The surface this nanobody covered on PTS sugar transporter subunit IIA was a patch of leucines and isoleucines, drawn from helices and loops, with a histidine among them and positively charged side chains nearby.

Target sequence: MKKITDYLKVETVNLNLEAKDKKAVLKELFEQLQNSSEITDKSKCYEDLLEREKLGSTGIGEGFAIPHAKSDFVKELIMTVGISKNPIEYDAVDGKPVNIFFMFLSPNELSQEYLILLAKISRFIREPNFKSELLSAKSKEEIAEILLSKEED

Starting nanobody: QVQLVESGGGLVQAGGSLRLSCAASESLFNLYTLGWFRQAPGPEREFVATILGDGGLIYYRNSVKGRFTISRDNAKNTVYLQMNNMKPEDTAVYYCAAGSDIIGRRAEQYQYWGQGTQVTVSS

Modelled complex:
Amino acid sequence: MKKITDYLKVETVNLNLEAKDKKAVLKELFEQLQNSSEITDKSKCYEDLLEREKLGSTGIGEGFAIPHAKSDFVKELIMTVGISKNPIEYDAVDGKPVNIFFMFLSPNELSQEYLILLAKISRFIREPNFKSELLSAKSKEEIAEILLSKEED
Amino acid sequence: QVQLVESGGGLVQAGGSLRLSCAASESLFNLYTLGWFRQAPGPEREFVATILGDGGLIYYRNSVKGRFTISRDNAKNTVYLQMNNMKPEDTAVYYCAAGSDIIGRRAEQYQYWGQGTQVTVSS
Repeated sequence: MKKITDYLKVETVNLNLEAKDKKAVLKELFEQLQNSSEITDKSKCYEDLLEREKLGSTGIGEGFAIPHAKSDFVKELIMTVGISKNPIEYDAVDGKPVNIFFMFLSPNELSQEYLILLAKISRFIREPNFKSELLSAKSKEEIAEILLSKEED
Repeated sequence: QVQLVESGGGLVQAGGSLRLSCAASESLFNLYTLGWFRQAPGPEREFVATILGDGGLIYYRNSVKGRFTISRDNAKNTVYLQMNNMKPEDTAVYYCAAGSDIIGRRAEQYQYWGQGTQVTVSS
């Protein structure tokens, strides 16, 4: 079984998001991934992301969001991470702003792998130090190390 | 075969409790997000609660928070809705649903539906 870090495009990780609002942060996060070889049509893939967000906010509370889409315009499941030092209003389910974003793009046919990955992230979010560890990370490689450590318990 | 089967509906007095069960086929239970919706007289199925994976992501409709609890039993492939302090406005047909979006709270995000179980809260 693949590990969470097998999907993470570590080179794309952004520790200092500049976006100030929900629309801008979705665009900034997508731009982190848009040149990945797995994406076959940037414009259509981005539109799928926006259409999914319209169905209901992906801000899951406690300062986290998981913007995501299934798309015919991505060949394999890929993930990136974005961190904003300034909290961003994101219409999250708990009404609180968001600092940490896990963005996922998946082909339509990969439902099981996708849900397993997101269940892992949801488990990590419940761990008391996870948020502070991510906010304190000094490099994109350290983000990958934190995620790997949590998966291994 | 793909199935969701609800049970546990019935008549309850206001302030009382009921527990609904949803037996899910193994593939739906393990591969999909599970949730409860309800339909009172009127056109729309409204979101009640959803649960993902090991229970890491749980969401409730605001009007049921603190009164309803969703849970899952992985050994039995079953999702539960414990409904406490019930009110006449909770009267509805309750549906178990399975969807491919991890945090879907809209009926169109759910592809599989049970037949429904009637819950009636008398005043």

Residues are numbered sequentially along each chain, not by an antibody scheme. All structures and binding outcomes here were computed, and none was measured.

At the start, the binder's CDR3 loop made most of the contacts: D101 formed a salt bridge with target R52, while I102 and I103 lay against the hydrophobic patch. Each round made substitutions in the incumbent, the best design so far, which stayed unless a variant beat it.

Round 1 combined L31P in CDR1 with L57A in CDR2, replacing leucines that rested on target Q112 and S122, respectively. The variant was expected to be a weaker binder. Proline added target L115 and I116, but alanine only grazed S122 and R126, and CDR3 lost contacts with target H68 and S57. Those losses may have outweighed the gain.

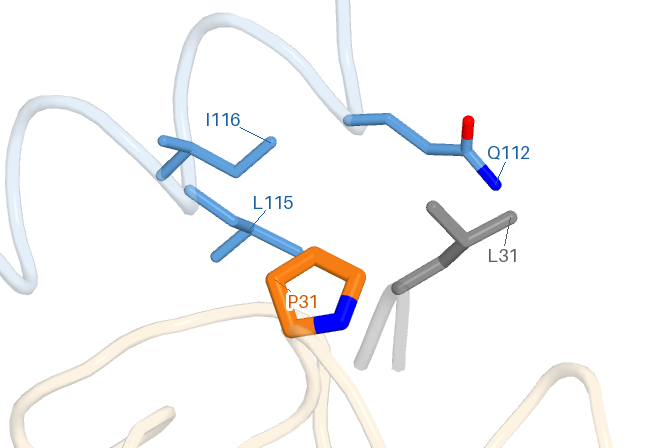
L31P beside target Q112, L115 and I116, with the old side chain gray, the new one orange and target residues blue. The close-ups each come from a single predicted structure, whose polar contacts are dashed; the text follows the consensus of the predictions, so the two can differ.

Round 2 made E108L, at a glutamate that brushed target L55. Predicted binding was essentially unchanged. Leucine settled against L55, but the closer contact apparently added little, and it was not kept.

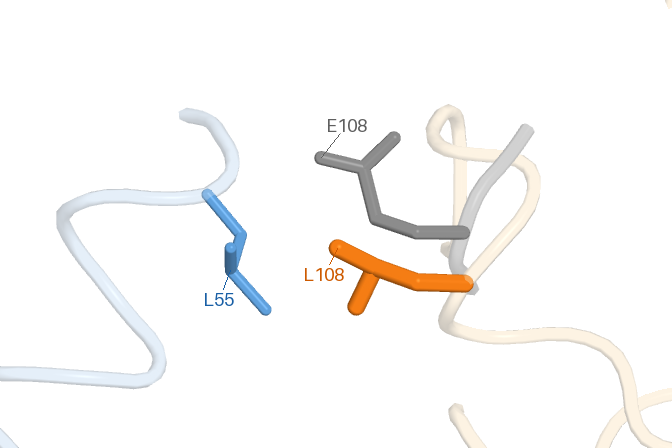
E108L beside target L55.

In round 3, Q109E altered a glutamine that leaned on target L55. A weaker binder was predicted. The variant could not be placed reliably, so no contacts explain why the added charge hurt.

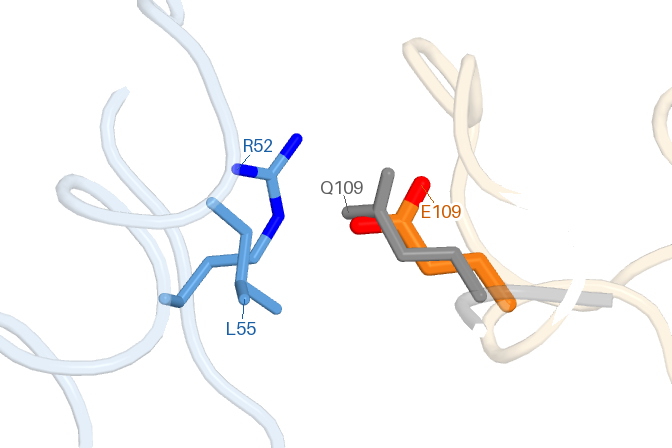
Q109E with target R52 and L55.

Round 4 paired Y32T and D54A, at residues lightly touching target L115 and R123, respectively. This design was expected to bind more weakly. Its position on the target was uncertain, and neither substitution could be singled out.

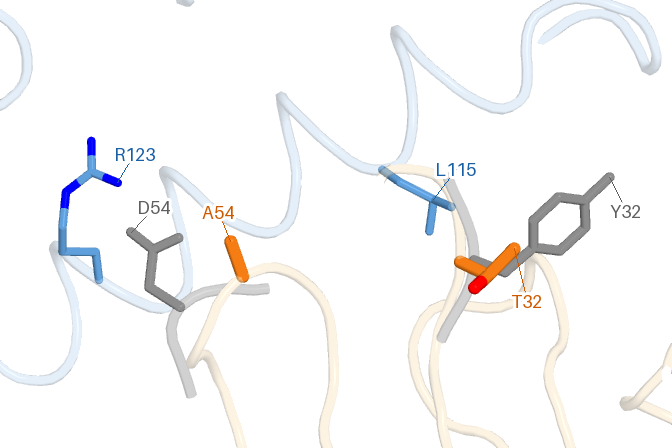
D54A and Y32T laid onto the incumbent's pose, near target L115 and R123.

Round 5 tried I103S, where the isoleucine nestled among target T58, I60, I66 and H68. The result was expected to be a weaker binder. Serine hydrogen-bonded to target R52, and binder S100 to target K70, but these polar bonds probably could not repay the lost hydrophobic packing.

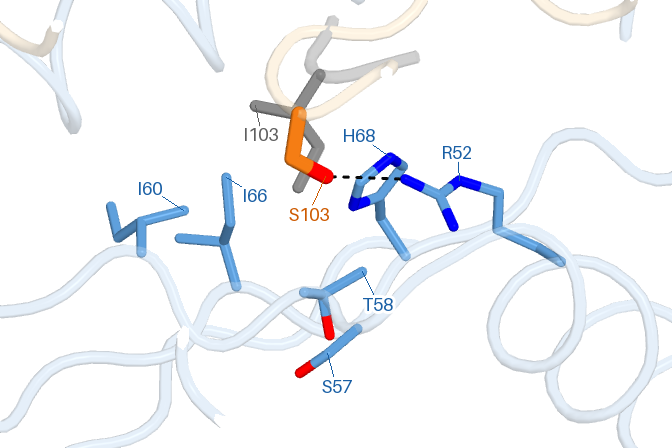
I103S among target R52, T58, I60, I66 and H68.

Round 6 brought L31Y and S100V. The leucine lay against target Q112, and the serine skimmed target K70, Y114 and L115. Binding was expected to stay about the same, and the incumbent remained. Both new side chains simply repeated the old contacts.

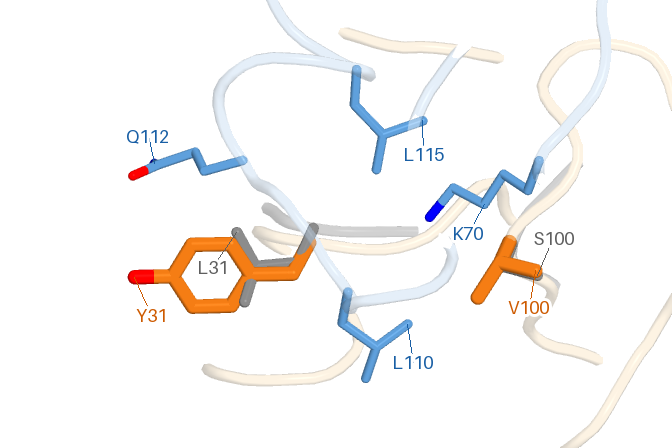
S100V and L31Y near target K70, Q112 and L115.

Round 7 joined R105V with Q109Y. The arginine had hydrogen-bonded to the backbone of target S57, while the glutamine met target L55. The prediction was a far weaker binder, with no dependable placement. Losing the hydrogen bond or adding a bulky ring might have contributed.

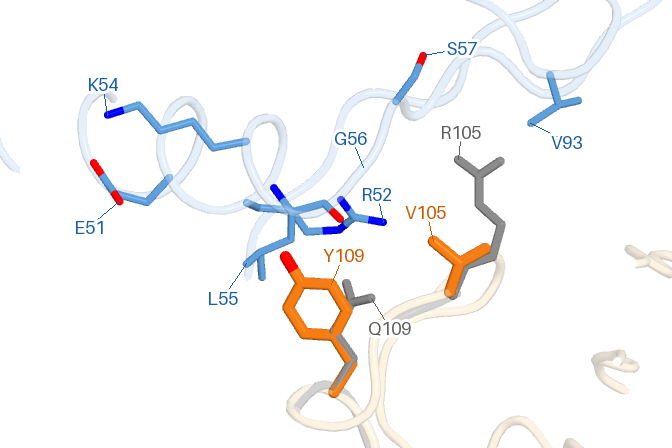
Q109Y and R105V laid onto the incumbent's pose, near target L55, S57 and V93.

Round 8 made G56Y, S100D and I102K. The glycine grazed target S122 and R126, the serine skimmed K70, Y114 and L115, and the isoleucine pressed on I66, H68 and L118. This variant was expected to be a much weaker binder. No trustworthy complex emerged, though burying a lysine in a hydrophobic patch would plausibly be costly.

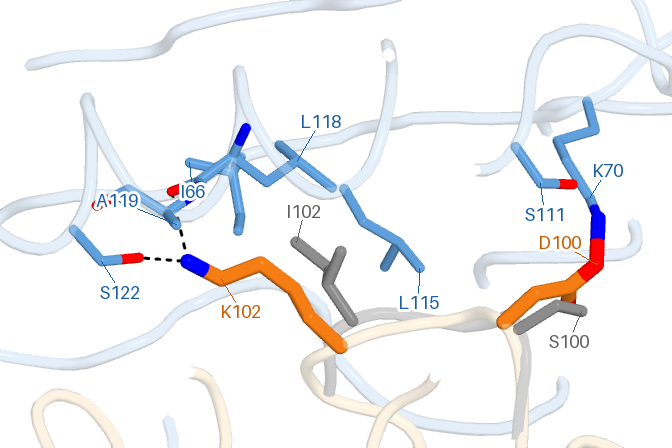
I102K and S100D with target I66, K70, L115 and L118.

Round 9 took S100D alone, at the serine beside target K70. It was expected to be a stronger binder and became the incumbent. Aspartate formed a salt bridge with K70, apparently outweighing contacts lost between binder Y59 and target I60, and binder I102 and target H68. That pointed to G56Y, I102K or both as the trouble in round 8.

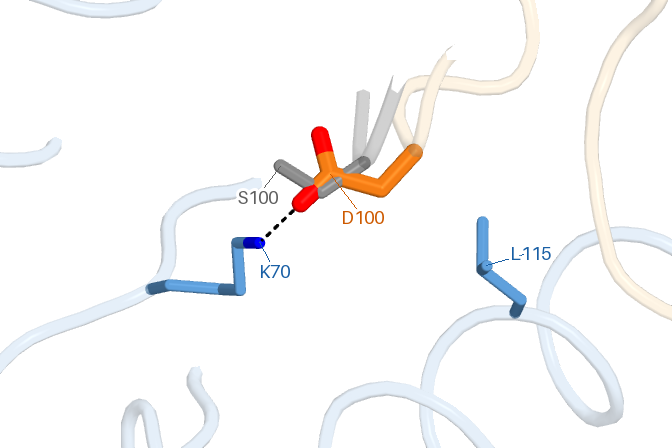
S100D beside target K70 and L115.

Round 10 combined G55I, Y59D and I102L. The glycine had no stable partner, the tyrosine rested on target V93, and the isoleucine on target I66 and L118. Predicted binding weakened. The new I55 reached target S122 and R126, but D59 let go of V93 and L102 of L118, suggesting that those hydrophobic contacts mattered more.

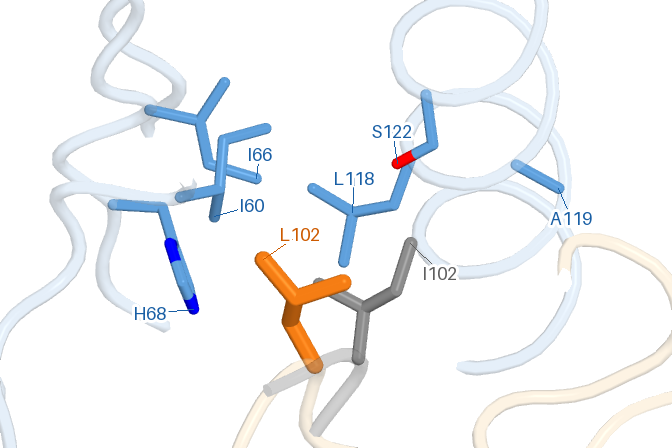
I102L among target I60, I66, H68 and L118.

In round 11, I103P and Q109Y replaced an isoleucine lying on target T58 and I60 and a glutamine on target L55. A far weaker binder was expected. Tyrosine kept the L55 contact, whereas proline merely brushed target R52. As in round 5, losing the isoleucine's packing was a likely cause, though Q109Y was never tested alone.

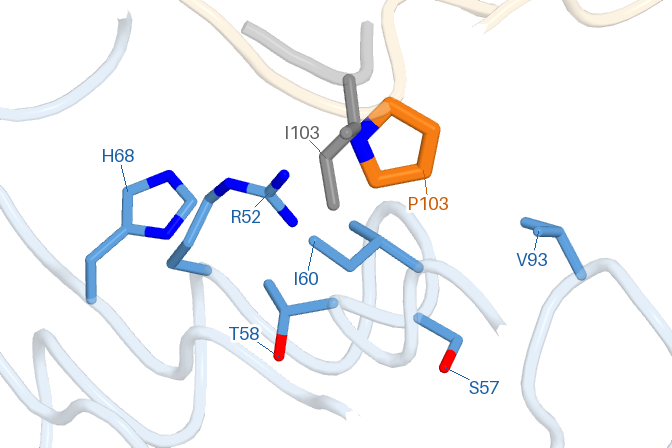
I103P with target R52, T58, I60 and H68.

Round 12 paired F29S, at a residue with no lasting target contact, with I102P, at the isoleucine on target I66 and L118. The pair was expected to give a stronger binder, and both were carried forward. Serine stayed free, while proline met target H68, Y114, L115 and L118. Binder L52 also gained target A119, and binder Y59 regained target I60. Proline's compact, rigid ring may have seated the loop better, but its effect was not separated from that of F29S.

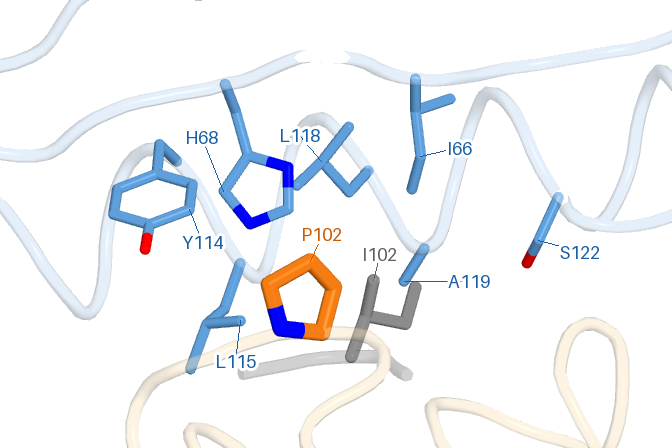
I102P among target H68, Y114, L115 and L118.

Round 13 introduced L52M, G99L and D101E. The leucine covered target L118 and A119, the glycine grazed L115, and the aspartate bonded to R52 and H68. The design was expected to be a weaker binder. Methionine kept the old contacts, and L99 found no steady partner. Glutamate held the salt bridge but lost target H68, while binder P102 and I103 shed some packing, hinting at a displaced CDR3.

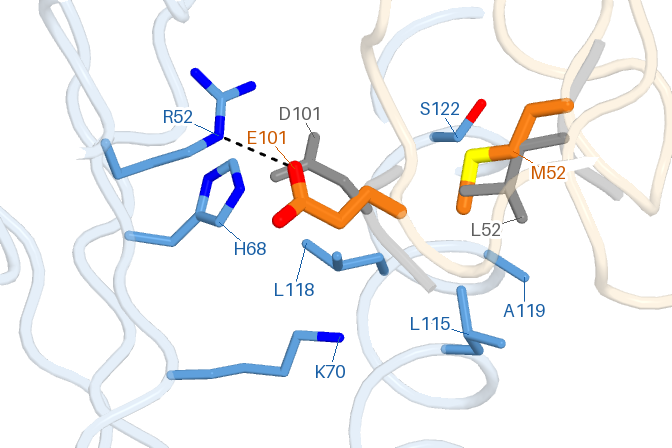
D101E and L52M with target R52, H68, L118 and A119.

Round 14 changed CDR2 with L52S, G56S and L57P. Binder L52 sat on target L118 and A119, G56 skimmed S122 and R126, and L57 lay against I60 and S122. Binding was predicted to be much weaker. Positions 52 and 57 both disengaged, and S56 only brushed target R126. A new salt bridge from binder D54 to R126 seemingly could not replace the leucines' packing.

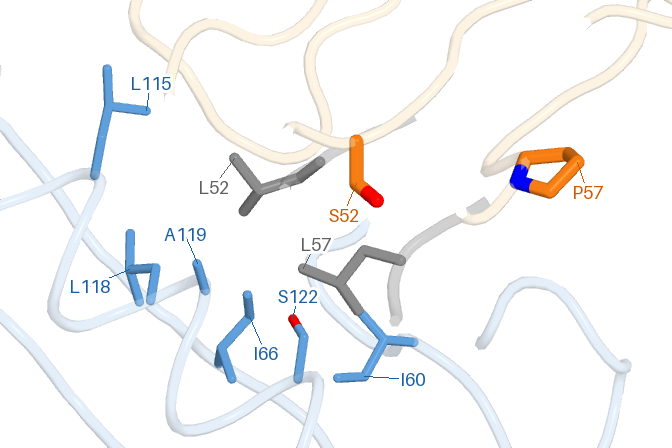
L52S and L57P near target I60, L118, A119 and S122.

Round 15 isolated D101E, at the aspartate bonded to target R52 and H68. This was expected to be a weaker binder. Glutamate preserved both bonds, yet binder L52, P102 and I103 lost target A119, Y114 and I66, respectively. One extra methylene probably nudged the surrounding residues out of place.

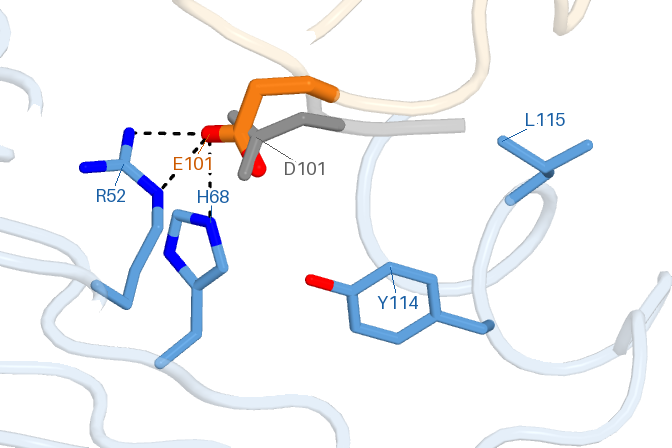
D101E with target R52, H68, Y114 and L115.

Round 16 tried L52K, D54Q and G55W. The leucine covered target L118 and A119, and the other two made glancing contact with target R126. The prediction was a weaker binder. W55 met target S122 and bonded through its backbone to R126, but neither lysine nor glutamine engaged, and binder P102 lost target Y114 and L115. A charge probably suited the leucine's nonpolar spot poorly.

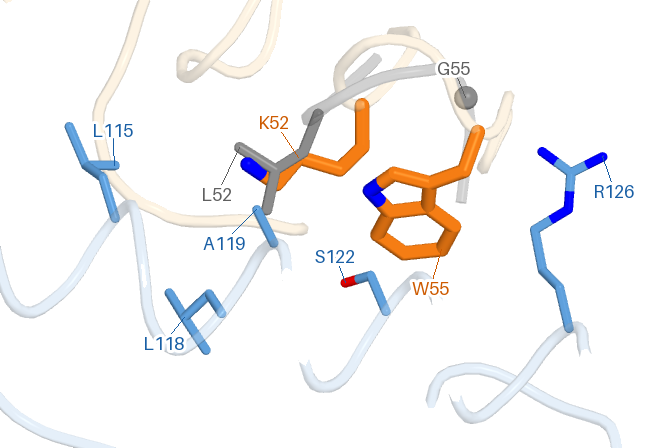
G55W and L52K near target L118, A119, S122 and R126.

Round 17 combined L52F, D54G and R105K. The leucine lay on target L118 and A119, the aspartate grazed R126, and the arginine bonded to the S57 backbone. The variant was expected to be a stronger binder and became the incumbent. Phenylalanine kept the leucine's partners, G54 brushed target A119 and R126, and K105 only skimmed target V93. Binder L31 and Y32 settled on target L115, and the binder's G55 backbone bonded to target S122, although some packing on target Q112, S122 and I60 was lost. A larger ring and a flexible glycine may have reseated CDR2, but no single substitution could take the credit.

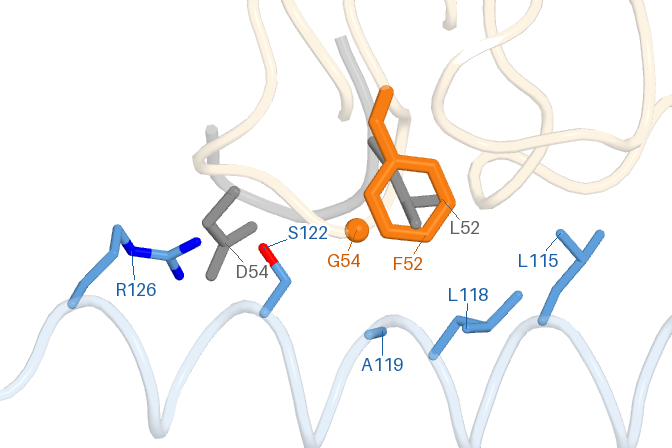
L52F and D54G with target L115, L118, A119, S122 and R126.

That design was the best overall. Carrying F29S, L52F, D54G, S100D, I102P and R105K, it had a confidently modelled interface and was expected to be a far stronger binder than the start.

Final nanobody: QVQLVESGGGLVQAGGSLRLSCAASESLSNLYTLGWFRQAPGPEREFVATIFGGGGLIYYRNSVKGRFTISRDNAKNTVYLQMNNMKPEDTAVYYCAAGDDPIGKRAEQYQYWGQGTQVTVSS

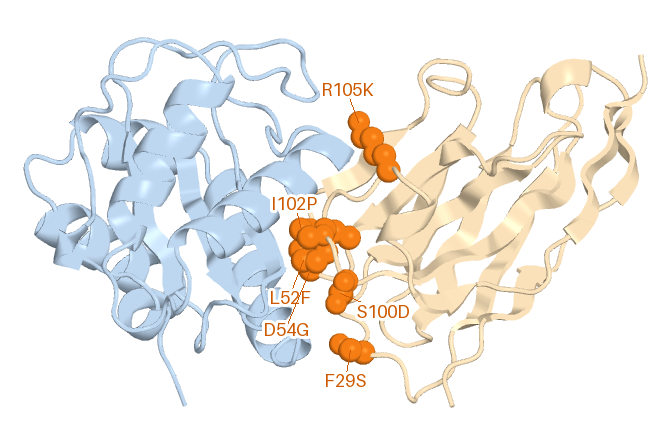
The final complex, with the target pale blue, the binder pale orange and side chains that differ from the start as orange spheres.

The predictions favored a CDR3 with two acidic residues followed by two nonpolar ones. Binder D100 paired with target K70, and D101 with target R52 and H68. Binder P102 then rested on target L118, while I103 filled the space among target T58, I60, I66 and H68. Single substitutions supported the choices at 100, 101 and 103, whereas the proline only arrived as part of a pair.

Around that core, the favored designs kept a large hydrophobic residue at binder position 52 over target L118 and A119. In the best one, binder L57 and Y59 covered target I60 and V93, binder L31 and Y32 met target L115, and binder Q109 lay on target L55. The predictions disfavored glutamate at 101 or 109 and serine at 103. With less certainty, since other substitutions came along, they also argued against proline at 103, lysine at 102, polar side chains at 52 and smaller residues at 57. New polar bonds generally did not pay when they cost a well-seated hydrophobic side chain.